The target is a DUF2924 domain-containing protein from Xanthomonadaceae.

Target sequence: MRRLKPGTRLLRAWQGKTYTVTVADPGFVYEGKTYGSLSVIAREITGTPWSGPVFFGLKKVASAKAAT

Starting nanobody, numbered sequentially: QVQLVESGGSLVQPGGSLRLSCAASGRTSSLSAMGWFRQAPGKEREFVAAISWRANITNYADSAKGRFTLSRDNTKNTVYLQMNSLKPDDTAVYYCAAQLGETMILDPDYFDYWGQGTQVTVSS

Structure prediction before any mutation:
Amino acid sequence: MRRLKPGTRLLRAWQGKTYTVTVADPGFVYEGKTYGSLSVIAREITGTPWSGPVFFGLKKVASAKAAT
Amino acid sequence: QVQLVESGGSLVQPGGSLRLSCAASGRTSSLSAMGWFRQAPGKEREFVAAISWRANITNYADSAKGRFTLSRDNTKNTVYLQMNSLKPDDTAVYYCAAQLGETMILDPDYFDYWGQGTQVTVSS
């Protein structure tokens, strides 16, 4: 996963709501709180374990792209 | 696969206005964002403006706030960048970019699709 520049905004729409995370140095800011990982934020949002990088689109689930 | 076609780049005088458009076609059902980046000779590509397709929220770079307006036409998967009060520093190739998925990430490395660019030149 590439390091995101502090200040970068991630806007994820999920189940009719929009969730905003701001990259900080260190960690991530969500709803005014600083978190050490995106996975904790994703779990708070969904109520289930989730890879934060996958949930926020920073890392793709499996290599679904076929060689062209 | 998503194809992006820009149009509207031109030569304009300082203080002038220009409207860029970008139409997306292909597999557009998963769009999470569309927007504009620009690159001047000898400079890095920089963010200008993007709209979150799912949240319908627009984000602007500081250099664009108050002068540029990004809007969308949902019926055509098209975004428009209205650029007012143009300055020579705005001279660049303007690239339309699109991001798929559920999240808008305001980082060019996460935009998977790019147009060919349209030249905007602001010169007296």

Every structure and binding outcome here is computed, not measured.

Problem: The binder's CDR3 residue Tyr110 rests against target Arg2, Leu4 and Leu58, while Asp107 grazes Leu4. Does swapping tyrosine 110 to glycine and aspartate 107 to threonine cost us any binding?

Solution: Yes, predicted binding drops, and no reliable complex emerges. Losing the ring may leave the target's leucines uncovered, though either swap could be responsible.

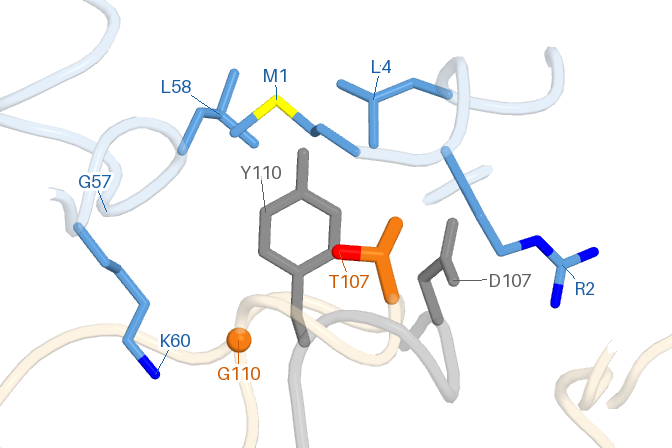
Tyrosine 110 to glycine and aspartate 107 to threonine near target Arg2, Leu4 and Leu58, with old side chains gray, new ones orange and target residues blue. Dashes in these pictures mark polar contacts in a single prediction; the text follows the consensus of the predictions, so the two can differ.

Problem: In CDR3, Glu102 lies against target Arg12 and shares a backbone hydrogen bond with Ala13. Would glutamate 102 to isoleucine hurt binding?

Solution: No, it's predicted to help, and this variant becomes the parent sequence. Ile102 touches target Arg12 and Gly57, although the backbone bond and some contacts elsewhere disappear. A branched hydrocarbon may suit the nonpolar stem of that arginine.

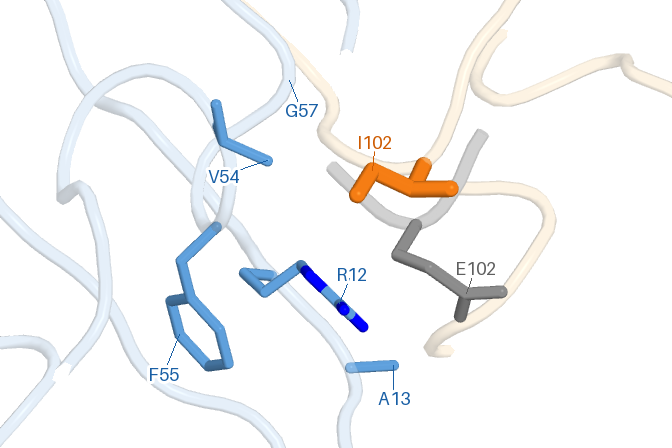
Glutamate 102 to isoleucine near target Arg12, Ala13 and Gly57.

Problem: Ile102 and Tyr110 make the contacts above, Asp107 brushes target Lys5 and Thr8, and Asp109's backbone hydrogen-bonds to Arg2. Is a variant with isoleucine 102 to threonine, aspartate 107 to phenylalanine, aspartate 109 to glutamate and tyrosine 110 to leucine worse than the parent sequence?

Solution: Yes, far worse in the prediction, with no dependable placement. Removing an aromatic ring and an acid beside a basic stretch of target could both contribute.

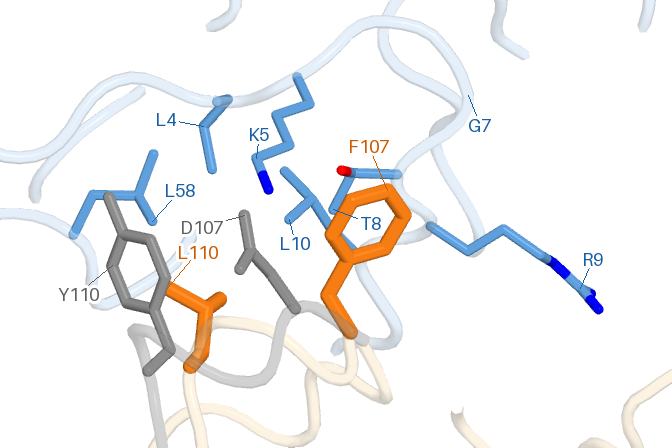
Tyrosine 110 to leucine and aspartate 107 to phenylalanine, overlaid on the earlier pose near target Leu4, Lys5 and Leu58.

Problem: In CDR3, Met104 touches target Leu11 and pairs with its backbone, while Ile105 meets Leu10 and Leu58. Methionine 104 to lysine with isoleucine 105 to glutamine: good idea or bad?

Solution: Bad idea; predicted binding falls sharply and the pose becomes uncertain. Both swaps put polar groups against leucines, probably giving up water without finding a partner.

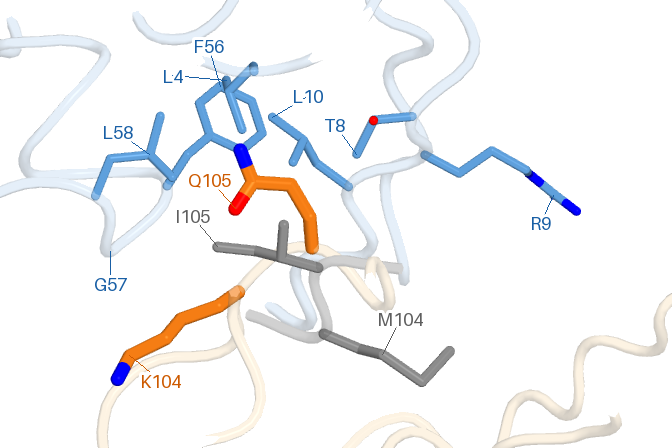
Methionine 104 to lysine and isoleucine 105 to glutamine, overlaid on the earlier pose near target Leu10 and Leu58.

Problem: Beside those residues, Thr103 nestles against target Leu10, Leu11, Arg12 and Phe56, hydrogen-bonding to Phe56's backbone. CDR2's Arg54 skims target Ala13. Do arginine 54 to tyrosine, threonine 103 to isoleucine, methionine 104 to tryptophan and isoleucine 105 to threonine cost us binding?

Solution: Yes, a large loss is predicted, with no trustworthy complex. Isoleucine lacks Thr103's hydrogen-bonding hydroxyl, one plausible cause among several.

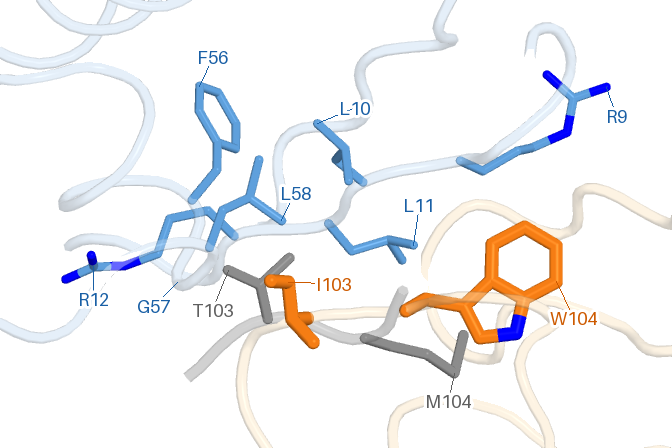
Threonine 103 to isoleucine and methionine 104 to tryptophan near target Leu10, Leu11 and Phe56.

Problem: CDR2's Ala55 touches target Thr18, and Thr103 sits snugly by Phe56. Would alanine 55 to tryptophan plus threonine 103 to tryptophan hurt?

Solution: Yes, it's predicted to hurt, and the binder finds no clear position. One or both sites may lack room for so large a ring.

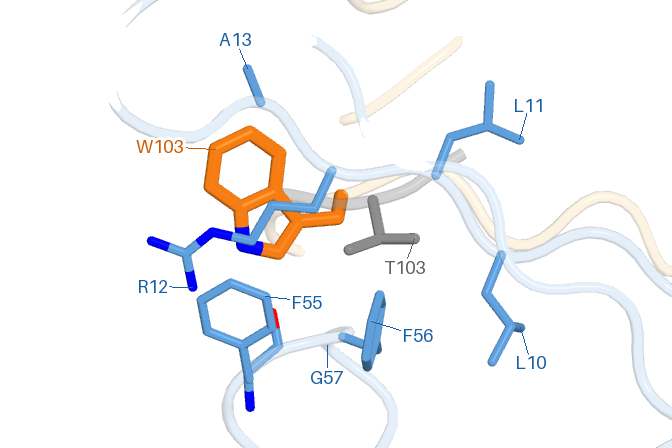
Threonine 103 to tryptophan near target Leu10, Arg12 and Phe56.

Problem: CDR3's Leu106 leans on target Arg9 and pairs with its backbone, while Tyr110 covers Arg2, Leu4 and Leu58. Is the variant with leucine 106 to tyrosine and tyrosine 110 to glutamine worse?

Solution: Yes, it's modelled as worse, without a settled pose. Glutamine is probably a poor substitute for a broad ring, though added bulk at 106 may also matter.

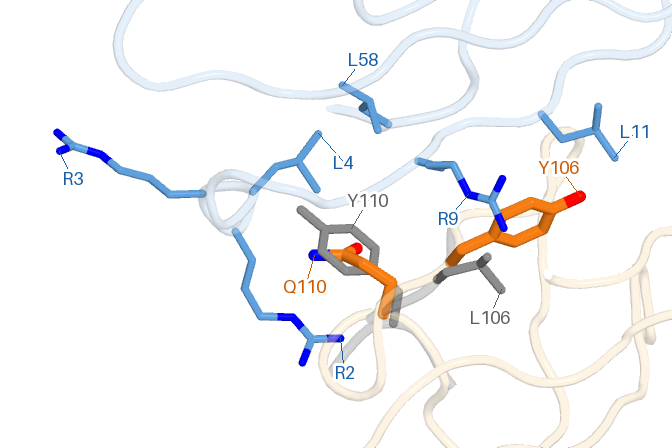
Leucine 106 to tyrosine and tyrosine 110 to glutamine near target Arg2, Leu4 and Arg9.

Problem: Binder Arg54, Ala55, Ile102 and Met104 reach target Ala13 (faintly), Thr18, Arg12 and Leu11, respectively. Arginine 54 to serine, alanine 55 to isoleucine, isoleucine 102 to glutamate and methionine 104 to phenylalanine: good idea or bad?

Solution: Bad idea; computed binding drops and the placement is unreliable. Restoring Glu102 undoes an earlier gain, and the larger residues at 55 and 104 may add crowding.

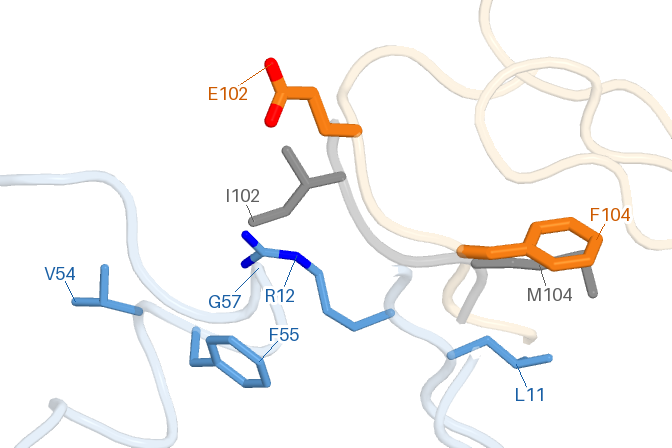
Isoleucine 102 to glutamate and methionine 104 to phenylalanine near target Leu11, Arg12 and Gly57.

Problem: The binder's Tyr110 spans target Arg2, Leu4 and Leu58. Does tyrosine 110 to valine alone cost us anything?

Solution: Yes, predicted binding falls steeply, leaving no convincing complex. This lone swap shows that being hydrophobic isn't enough here. Valine probably lacks the ring's reach and flat face.

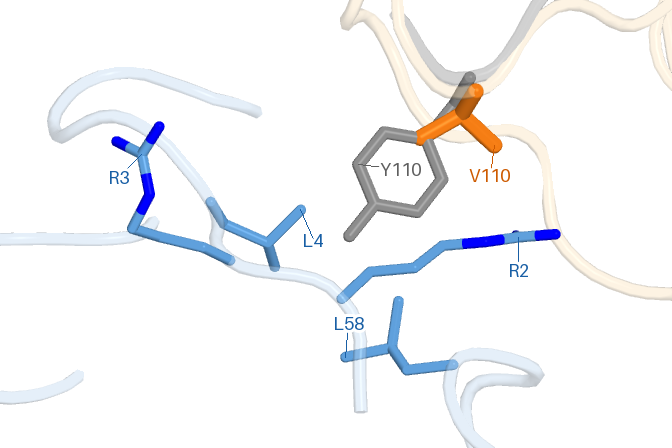
Tyrosine 110 to valine near target Arg2, Leu4 and Leu58.

Problem: Leu106 still lies along target Arg9, and Tyr110 against Arg2, Leu4 and Leu58. Would leucine 106 to isoleucine with tyrosine 110 to phenylalanine hurt?

Solution: No, it should help, according to the prediction, and both swaps enter the parent sequence. Ile106 keeps the Arg9 contacts and adds target Leu11, while Phe110 meets Arg2, Arg3 and Leu4. Binder Asp107 and Asp109 gain salt bridges to target Lys5, though Ala55 leaves Thr18. The hydroxyl at 110 seems dispensable, and isoleucine's branching may favor an extended strand.

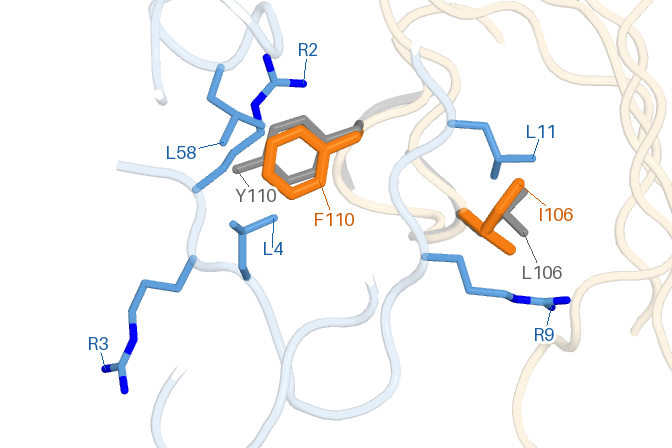
Leucine 106 to isoleucine and tyrosine 110 to phenylalanine near target Arg2, Leu4, Arg9 and Leu11.

Problem: Met104 lies against target Leu11, whereas binder Arg54, Leu100 and Pro108 make no lasting contact. Is a variant with arginine 54 to leucine, leucine 100 to valine, methionine 104 to leucine and proline 108 to glutamate worse?

Solution: No, it's predicted to be far better and becomes the parent sequence. Leu104 keeps methionine's contacts, Leu54 grazes target Ala13, and Val100 and Glu108 stay clear. Ala55's backbone gains a hydrogen bond to target Thr18, while Ile102 loses Gly57. These contacts hardly explain so large a gain; a more negative binder may suit this basic target.

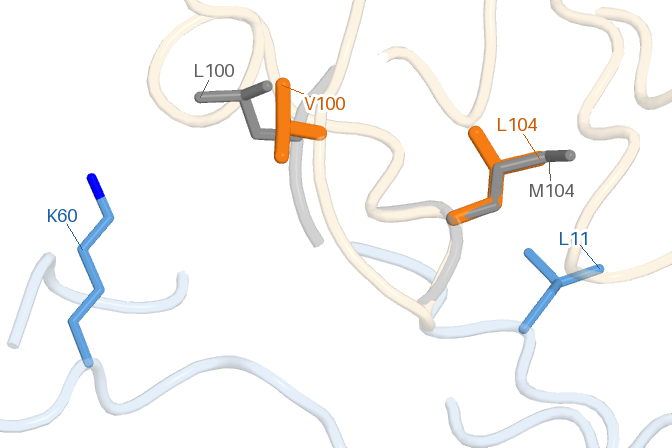
Methionine 104 to leucine and leucine 100 to valine near target Leu11 and Lys60.

Problem: In CDR2, Asn56 just brushes target Thr18 and Ile57 touches Leu11. Asparagine 56 to leucine with isoleucine 57 to threonine: good idea or bad?

Solution: Good idea; predicted affinity rises, so both join the parent sequence. Leu56 settles against target Ala13 and Gly16, its backbone hydrogen-bonding to Thr18. Thr57 keeps Leu11 and adds Thr18. Together they probably seat CDR2 more closely.

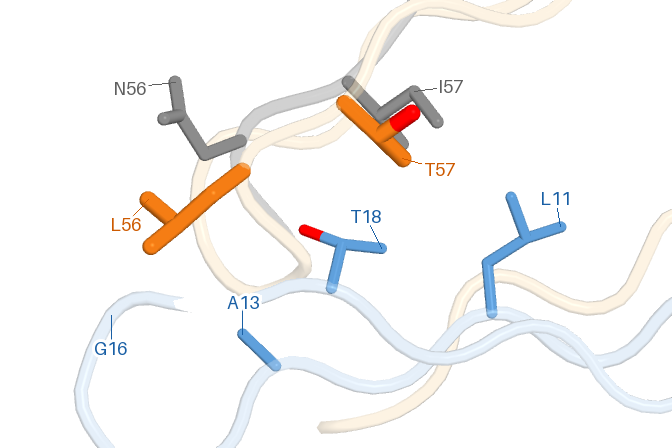
Asparagine 56 to leucine and isoleucine 57 to threonine near target Leu11, Ala13, Gly16 and Thr18.

Problem: CDR2's Asn59 hydrogen-bonds to target Arg9, and Ile105 now touches only Leu10. Do asparagine 59 to glutamine and isoleucine 105 to tryptophan cost us binding?

Solution: Yes, predicted binding weakens. Yet Gln59 keeps the bond and adds target Leu11, while Trp105 reaches Leu4, Leu10 and Leu58. The contacts don't explain the loss, though fitting larger side chains may introduce strain.

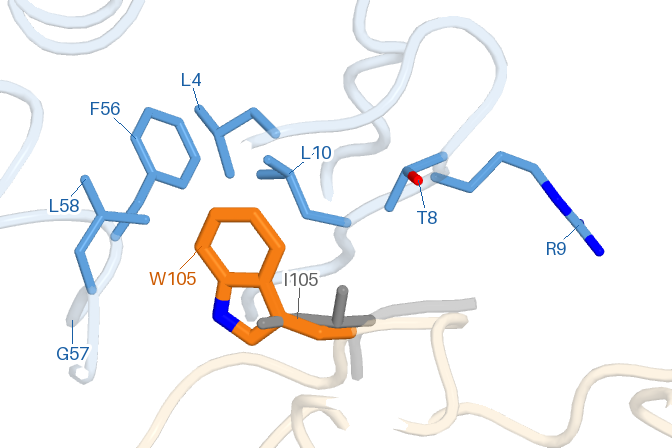
Isoleucine 105 to tryptophan near target Leu4, Leu10 and Leu58.

Problem: The binder's Ile105 rests on target Leu10. Would isoleucine 105 to glutamine hurt by itself?

Solution: Yes, it's predicted to hurt badly, and no credible pose remains. A polar amide probably sits poorly on this greasy patch, which may also explain the earlier loss involving Gln105.

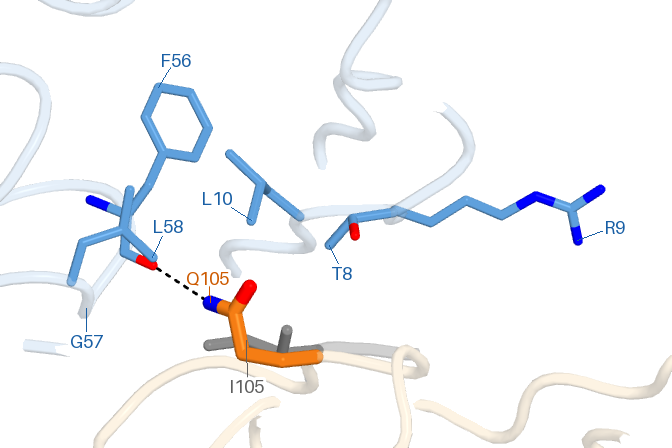
Isoleucine 105 to glutamine near target Leu10, Phe56 and Leu58.

Problem: Leu54 grazes target Ala13; Leu56 meets Ala13, Gly16 and Thr18; Ile102 touches Arg12; and Ile106 lines Arg9 and Leu11. Is a variant with leucine 54 to asparagine, leucine 56 to aspartate, isoleucine 102 to proline and isoleucine 106 to leucine worse?

Solution: Yes, much worse in the model. Asn54 and Leu106 keep their predecessors' contacts, and Pro102 touches target Arg12 and Gly57. But Asp56 loses its hold and Thr57 leaves target Thr18, so a loosened CDR2 is a likely contributor.

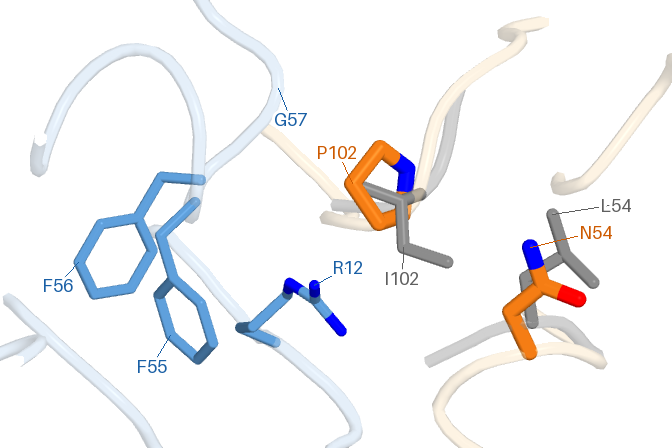
Isoleucine 102 to proline and leucine 54 to asparagine near target Arg12, Phe56 and Gly57.

Problem: Ile102 sits against target Arg12, and Ile106 along Arg9 and Leu11. Isoleucine 102 to histidine with isoleucine 106 to leucine: good idea or bad?

Solution: Bad idea; predicted binding drops, so the parent sequence stays. Both new residues keep the same partners, leaving the cause unclear. Isoleucine's shape may fit better at either site.

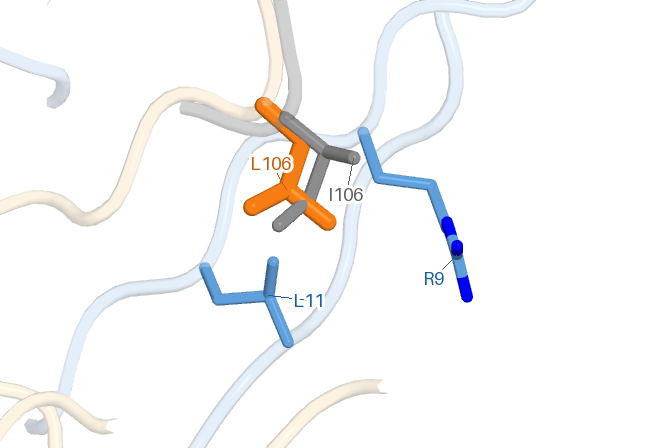
Isoleucine 106 to leucine near target Arg9 and Leu11.

The best design is the parent sequence that gained Leu56 and Thr57, with a confidently modelled interface and far better predicted binding than the start. It also carries Leu54, Val100, Ile102, Leu104, Ile106, Glu108 and Phe110.

Final sequence: QVQLVESGGSLVQPGGSLRLSCAASGRTSSLSAMGWFRQAPGKEREFVAAISWLALTTNYADSAKGRFTLSRDNTKNTVYLQMNSLKPDDTAVYYCAAQVGITLIIDEDFFDYWGQGTQVTVSS

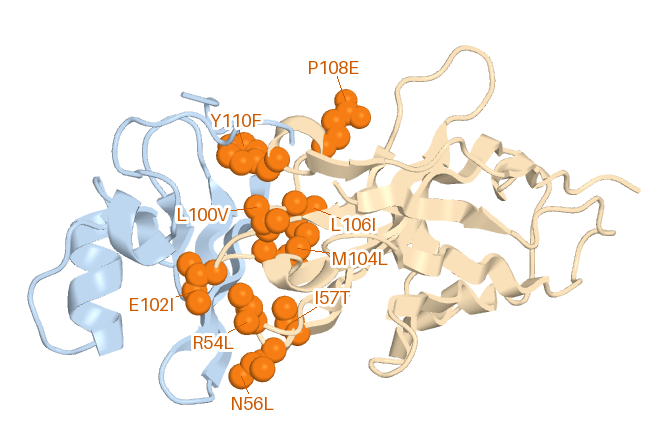
The final complex, with the target pale blue, the binder pale orange and side chains changed from the start as orange spheres.

The predictions favor a CDR3 that runs along the target's strand, with binder Leu104 and Ile106 pairing backbones with target Leu11 and Arg9. They favor medium-sized aliphatic side chains at 102, 104, 105 and 106, a threonine at 103 bonding to target Phe56's backbone, and an aromatic ring at 110 against target Arg2 and Leu4. Binder Asp107 and Asp109 complement target Lys5, and Asp112 complements Arg2. In CDR2, the preferred arrangement has small Ala55, nonpolar Leu56 and Thr57 around target Thr18, with Asn59 bonding to Arg9.

The clearest things to avoid are a polar side chain at 105 and a small one at 110. Bulky rings at 55 or 103 through 106, and an acid at 56, also look unfavorable, though they were only tried alongside other swaps.